Binder mutations against a HAD family hydrolase

The target was a HAD family hydrolase from Endozoicomonas.

Target sequence: MERKEYSLVVFDWDGTLIDSVPNIVTALAKAAESLGLPVLADEVYKGIIGLSLGEAITTLYPDLDEDRLVAYREAYRDFHLELEQQPSRPYPGVTQGLEFLKNTGIKMAVATGKRRAGLNRSMTANDYQSFFEASRTADDAHSKPHPMMLEQLLDEFHVTADQTLMVGDSGFDLAMAANAGIDSVGVTYGAQNKSNLKEYQPVHTVDSFDELIDWLGRH

Starting binder sequence: MDPNVKAYLSIAEVYLKMAEEGRPLAFWDDEEDDQDAEQKAYNMVFNLFQARIALRAAREILEAQQ

Here is the predicted structure of the unmutated complex.
Amino acid sequence: MERKEYSLVVFDWDGTLIDSVPNIVTALAKAAESLGLPVLADEVYKGIIGLSLGEAITTLYPDLDEDRLVAYREAYRDFHLELEQQPSRPYPGVTQGLEFLKNTGIKMAVATGKRRAGLNRSMTANDYQSFFEASRTADDAHSKPHPMMLEQLLDEFHVTADQTLMVGDSGFDLAMAANAGIDSVGVTYGAQNKSNLKEYQPVHTVDSFDELIDWLGRH
Amino acid sequence: MDPNVKAYLSIAEVYLKMAEEGRPLAFWDDEEDDQDAEQKAYNMVFNLFQARIALRAAREILEAQQ
Repeated sequence: MERKEYSLVVFDWDGTLIDSVPNIVTALAKAAESLGLPVLADEVYKGIIGLSLGEAITTLYPDLDEDRLVAYREAYRDFHLELEQQPSRPYPGVTQGLEFLKNTGIKMAVATGKRRAGLNRSMTANDYQSFFEASRTADDAHSKPHPMMLEQLLDEFHVTADQTLMVGDSGFDLAMAANAGIDSVGVTYGAQNKSNLKEYQPVHTVDSFDELIDWLGRH
Repeated sequence: MDPNVKAYLSIAEVYLKMAEEGRPLAFWDDEEDDQDAEQKAYNMVFNLFQARIALRAAREILEAQQ
């Protein structure tokens, strides 16, 4: 595999930089437990994140009647809000890695499914605003896996697809990159595991942010 | 049946149905957003991949139990 030098690296936020995927999975598991339902493996819960909450619940627990469906939805919301009261923190190595990339002159941006207000709160909570020259959110473009977020960033930075790398933790990110003709790296510590990420044919997968930085430095 | 296998099979069936219907990808309330044909095409391909991943996960659990 040949090494490329990238001018722009685009990151997803949740599950890639910020350790926030467990809150959703934990809330789903706690809601199931609170209603006496089978608690499923974390990977199963991650597999429904692309569905609406109502459809996810009926998919996982098809025998729920309407009253228990409502109760599950309410329990999930309460647990998730409780977990979100403390801001999610970066994964190990992310802050130091972003500092390193900034010092090498590589430009950085964010492409996230969060809405603008949510991204702003998380950036402020982690003091990360100065790392990223631009961002795209659910408010700004078509949803992943549509390539629009990446296409807009290419235009803004005046770079080509072959100068750009997408880093993400889910098929949403990797499929979006493929649809834009952009190389991608999958991180295995977020929403999807290595074998699932490889279905979307990233150029590499890493098990930690330190490994991403090492990979980028050797290339 | 292992409840994780049953869940993965259900997940695969839902993603196949979503692909056939061209439905949007969302983890929020059930209100449907208007989606143009281009977004629906990207959603369909992605939903097919998600279905395949769920089937593979179910198979891997079953094989590990043999």

Every structure and binding outcome described here was computed, not measured in an experiment.

The first step changed the binder's loop with L25->P/W28->L, and computed binding went up. W28 had only grazed the target, whereas L28 packed against target I48, I49 and L53 and formed backbone hydrogen bonds with target I49 and L51. P25 kept the contact with target F172 and added target P145. The smaller leucine may have let the two backbones approach and pair, although neither mutation was tested alone. This variant became the current lead.

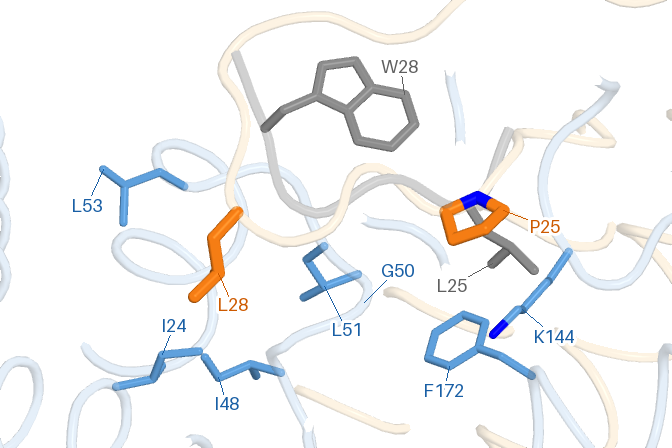
L25->P/W28->L near target I48, L51, L53 and F172, with the old binder laid onto the new pose, old side chains in gray, new ones in orange and target residues in blue. Dashes in these pictures mark polar contacts in a single prediction; the description keeps to bonds found in a majority of the models.

Next door in the loop, P24->L lowered computed binding. Leucine rested against target S143, which proline had hardly reached, but binder Q39 traded its contacts with target H142 for a hydrogen bond to the target S143 backbone. Proline's rigidity may have been worth more than the added packing, and P24 stayed.

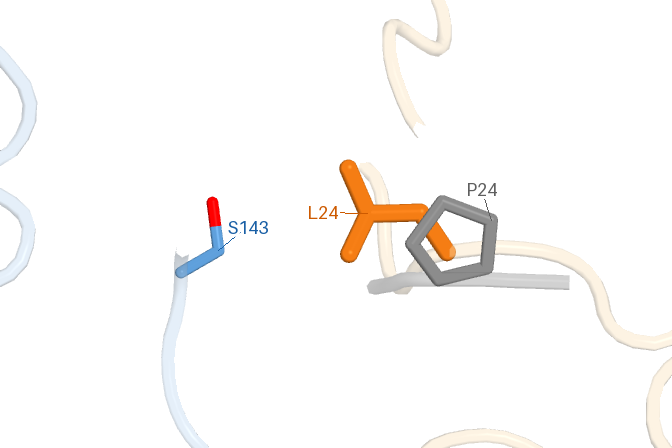
P24->L beside target S143.

With N43->E/I53->Y in the second helix, computed binding went down. In the current lead, N43 lay at the edge of target P145, and I53 packed against target N196, E199 and Y200. The variant could not be placed reliably on the target, so its contacts offered no explanation.

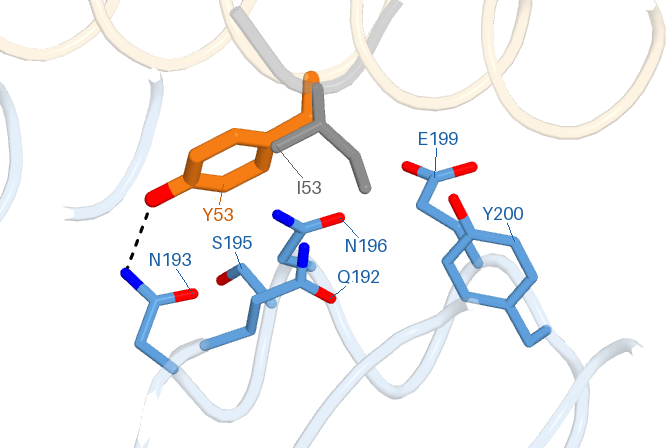
I53->Y with target N196, E199 and Y200.

The loop mutation D33->E sent computed binding sharply up. Aspartate had made no lasting contact, while glutamate hydrogen-bonded to target S143. The two carry the same charge, so the benefit plausibly came from the reach of glutamate's extra methylene group. E33 was carried forward.

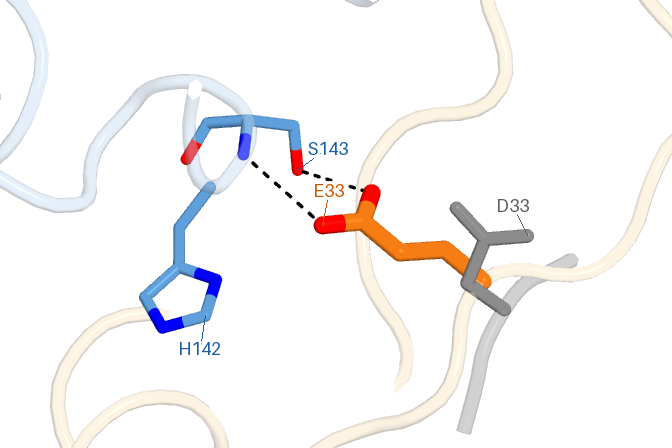
D33->E near target H142 and S143.

In the second helix, F46->N raised computed binding. Phenylalanine had lain against target P145, G171, F172 and Y200. Asparagine still touched target P145 and F172, and now hydrogen-bonded to target Y200, while binder F27 gained a backbone hydrogen bond with target G50 and lost one with target I49. Despite the aromatic neighbors, a small polar side chain seemed to suit this site better than a ring. N46 joined the current lead.

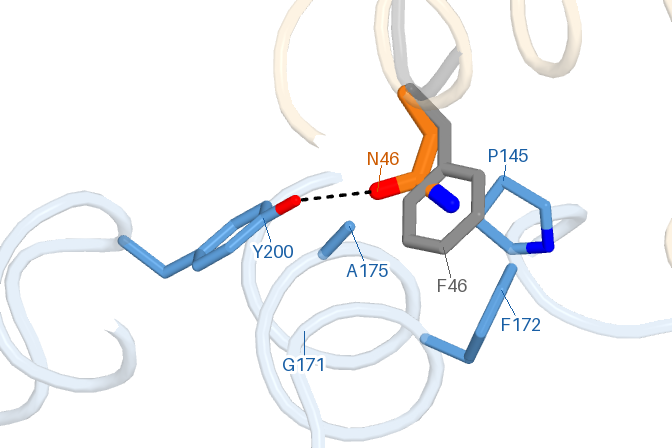
F46->N among target P145, G171, F172 and Y200.

The next step, Y42->L/F49->N, left computed binding about level and was not kept. On the second helix, L42 held on to target H146 but lost tyrosine's contacts with target P147 and N179. N49 retained target Y200 and let go of target E199. The wider reach of these rings apparently added little.

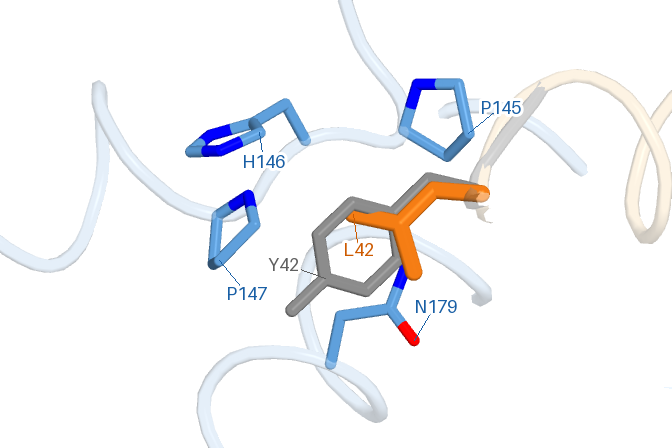
Y42->L beside target H146, P147 and N179.

Computed binding fell with A26->G/N46->W. In the loop, glycine preserved the backbone hydrogen bond with target G50 but gave up alanine's packing against target S52. Tryptophan replaced the hydrogen bond to target Y200 with packing like that of the earlier phenylalanine. Either a more flexible loop or the missing polar contact could have been responsible.

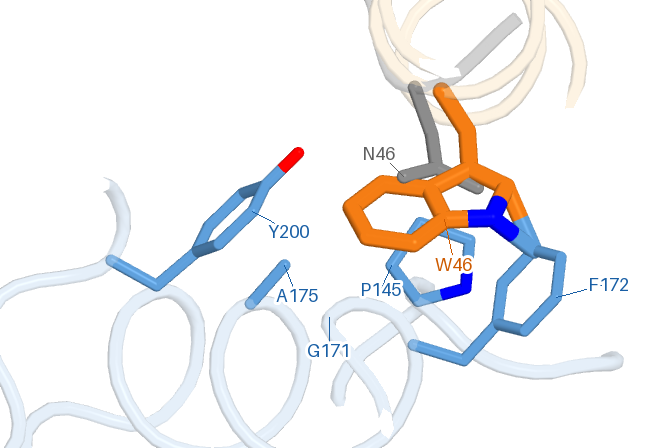
N46->W among target P145, G171, F172 and Y200.

N43->D/N46->M, both in the second helix, took computed binding down. Position 43 remained at the fringe of target K144 and P145. Methionine touched the same target residues as tryptophan had and likewise lacked the hydrogen bond to target Y200. This fitted a preference for asparagine, though the new charge at 43 may also have mattered.

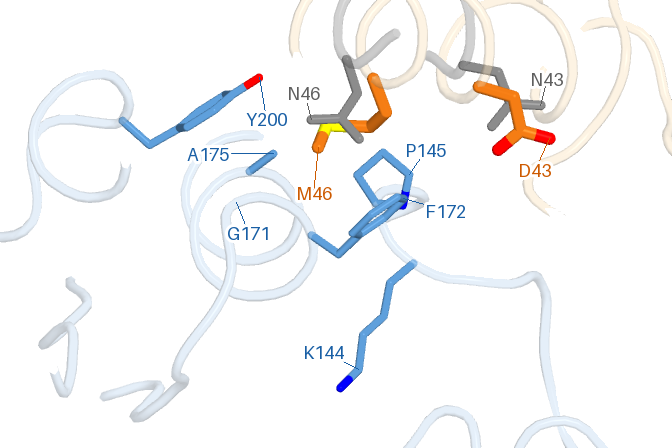
N43->D/N46->M near target K144, P145, F172 and Y200.

Back in the loop, P25->K drove computed binding steeply down. Proline had been nestled against target S143, K144 and F172; lysine kept only the last of these and touched target G50 instead. Binder F27 also lost its packing and backbone hydrogen bond with target G50. Proline's ring probably held the loop in a shape that flexible lysine could not maintain.

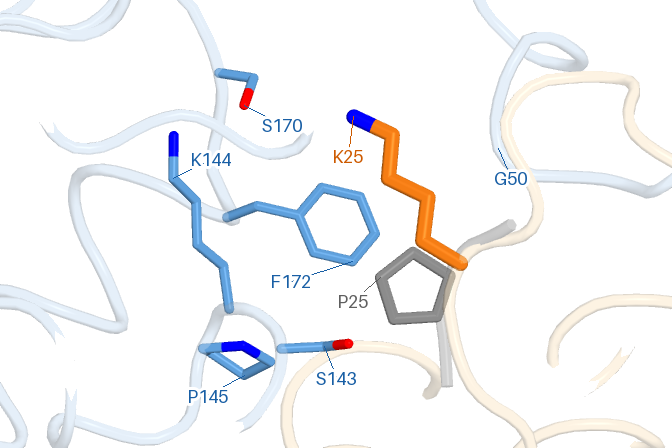
P25->K with target G50, S143, K144 and F172.

After V14->S/Q50->M, one mutation in each helix, computed binding was essentially unchanged. Serine lost valine's contact with target E55 but hydrogen-bonded to target T59. Methionine stayed against target F172 without glutamine's hydrogen bond to target Y200. The effects may have been small or may have cancelled, and the current lead stood.

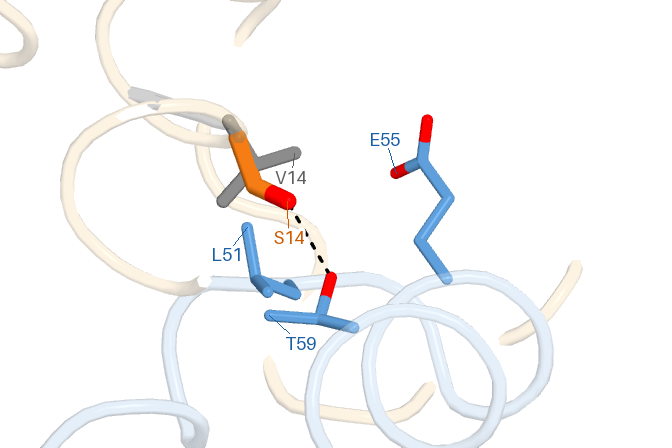
V14->S beside target L51, E55 and T59.

Pairing N4->W/I53->H reduced computed binding. Early in the first helix, tryptophan spread over target L40, A41 and V44 but lost asparagine's hydrogen bond to the target A41 backbone. H53 kept isoleucine's contact with target N196, added packing with target Y200 and hydrogen-bonded to target Q192 and E199. With so much gained, the contacts did not readily explain the decline, although binder Y8 also lost its bond to the target E43 backbone.

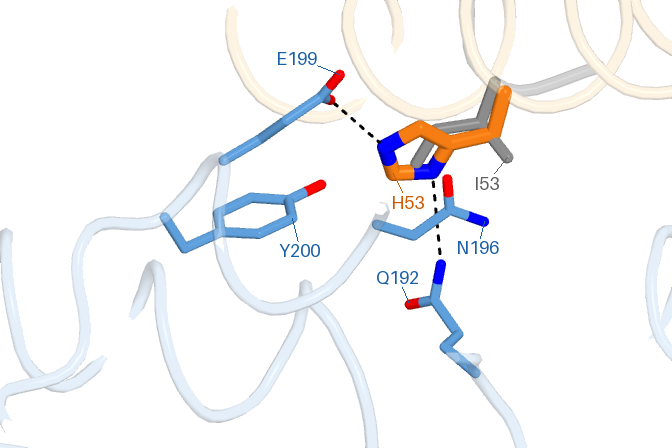
I53->H among target Q192, N196, E199 and Y200.

Computed binding went down when A7->F was made in the first helix. Alanine had scarcely met the target, and phenylalanine reached target V44, I48 and T59. However, binder N4 lost its hold on target A41 and V44, and binder Y8 lost its bond to target E43. The ring may have nudged this end of the helix out of place.

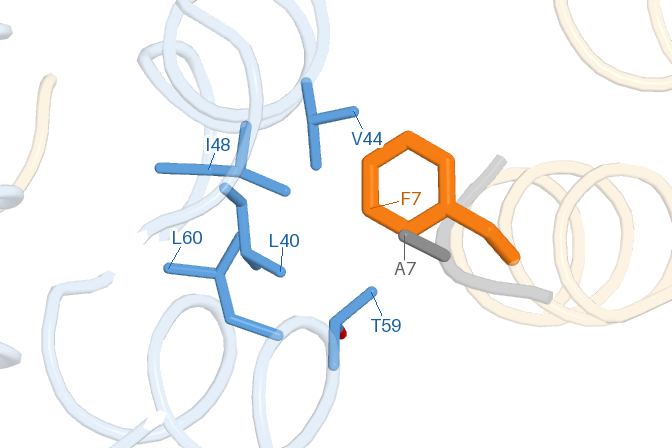
A7->F near target V44, I48 and T59.

R23->F/F49->Y produced a large drop in computed binding. The loop arginine had formed a salt bridge with target E55, whereas phenylalanine found no stable partner. Y49 kept target Y200 and lost target E199. Because the same loss had been tolerated in the N49 variant, the broken salt bridge was the likelier cause, though it was not tested separately.

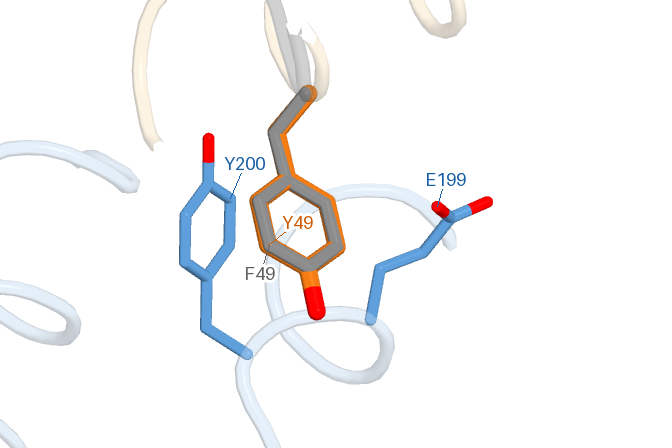
F49->Y beside target E199 and Y200.

Reversing a loop charge with E33->R brought computed binding down. Glutamate had hydrogen-bonded to both the side chain and backbone of target S143. Arginine bonded instead to the backbone of target A138 and A141, bringing its positive charge close to target R115. Repulsion there may have outweighed the new bonds.

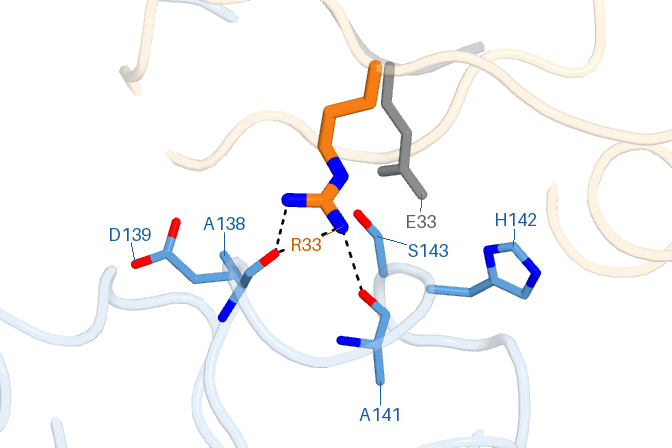
E33->R with target A138, A141 and S143.

On its own, F49->H made no real difference to computed binding, and F49 was retained. Histidine lay against target Y200 but not target E199, again suggesting that packing against that glutamate was dispensable.

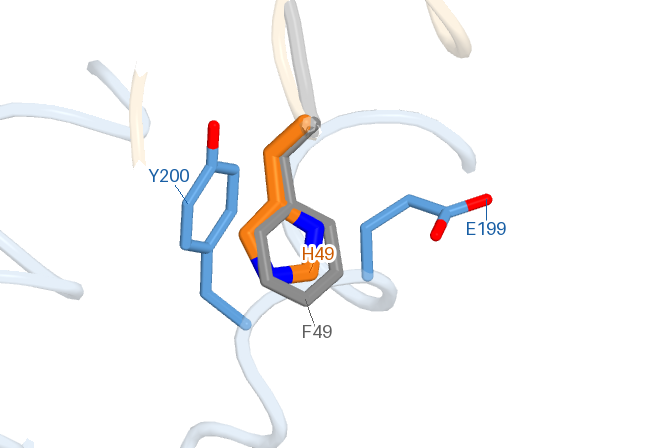
F49->H next to target E199 and Y200.

With S10->N/D29->S, computed binding went up. In the first helix, asparagine kept serine's packing against target T59 and added a hydrogen bond to that residue's backbone. In the loop, S29 maintained the backbone pairing with target L53 but gave up aspartate's salt bridge with target R115. Binder F27 gained packing with target I49, while binder E33 lost its bonds to target S143, so those bonds may not have been the whole reason for glutamate's earlier benefit. Neither mutation could be credited alone, and both entered the current lead.

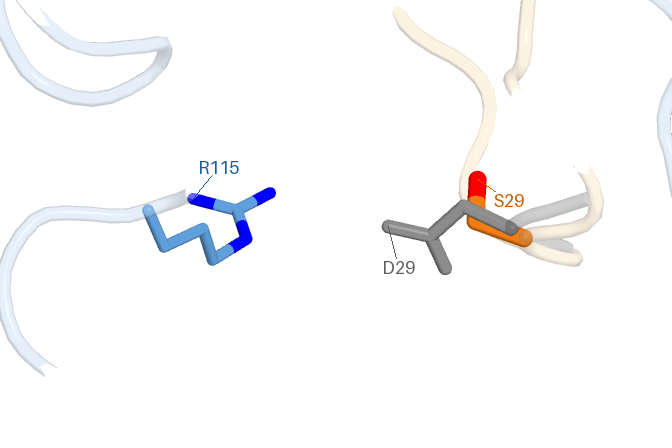
D29->S near target R115.

Computed binding held steady under F49->K, which was not adopted. Lysine packed against target Y200, lost the contact with target E199 and formed no salt bridge with it despite their opposite charges. This position appeared not to require an aromatic ring.

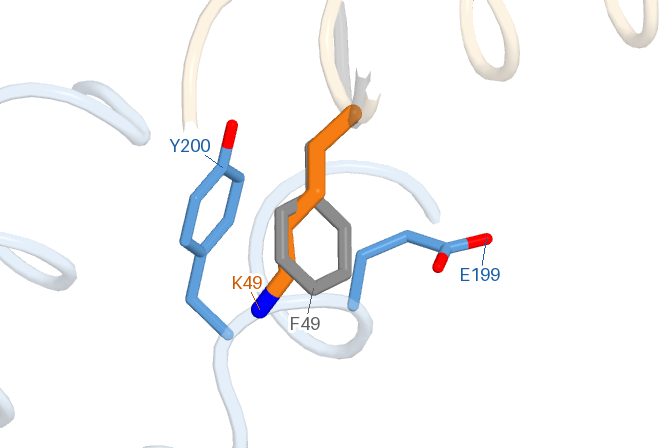
F49->K alongside target E199 and Y200.

Y8->L/N46->F pushed computed binding far down. In the first helix, leucine still touched target V44 but lacked the hydroxyl with which tyrosine had bonded to the backbone of target E43 and V44. F46 exchanged the hydrogen bond to target Y200 for packing. Phenylalanine had already fared worse than asparagine here, so it probably contributed, while the share due to L8 remained unknown.

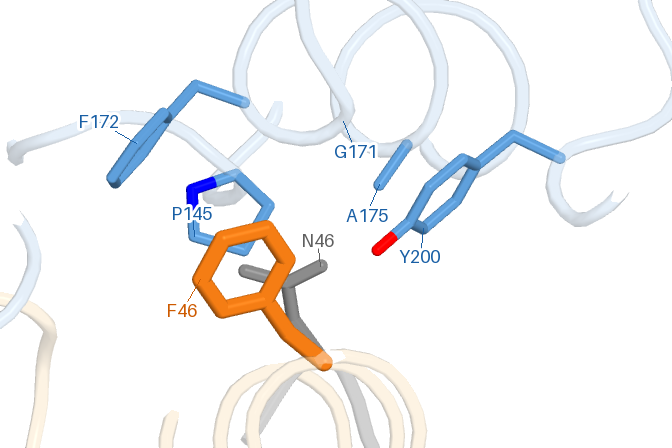
N46->F among target P145, G171, F172 and Y200.

The best design overall carried S10->N/L25->P/W28->L/D29->S/D33->E/F46->N. Its computed binding was far above that of the start, and its interface was predicted with confidence.

Final binder sequence: MDPNVKAYLNIAEVYLKMAEEGRPPAFLSDEEEDQDAEQKAYNMVNNLFQARIALRAAREILEAQQ

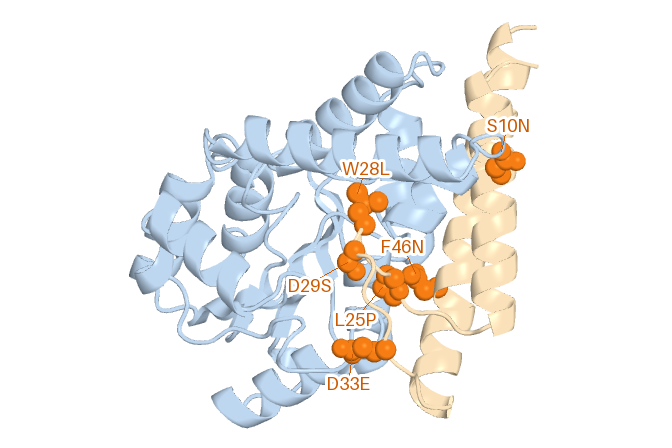
The whole final complex, with the target in pale blue, the binder in pale orange and side chains that differ from the start as orange spheres.

Against this target, the predictions favored a binder whose loop residues 26 to 29 paired with the target backbone between I49 and L53. The best loop had prolines at 24 and 25, leucine at 28 against a hydrophobic patch, and arginine at 23 facing target E55. It also had an acidic stretch, with binder D30 meeting target R73 and R77, binder E31 meeting target R115, and glutamate preferred to aspartate or arginine at 33.

On the helices, the predictions favored designs with well-placed hydrogen bonds: binder N4, Y8 and N10 to the target backbone and, on the most direct evidence, binder N46 to target Y200. Binder I11, V14, Y15 and M18 supplied packing around target I48 and L51, while position 49 tolerated several kinds of side chain. The predictions argued against replacing either loop proline, putting bulky hydrophobic residues at 7 or 46, placing a positive charge at 33 and, less certainly, removing the salt bridge made by binder R23.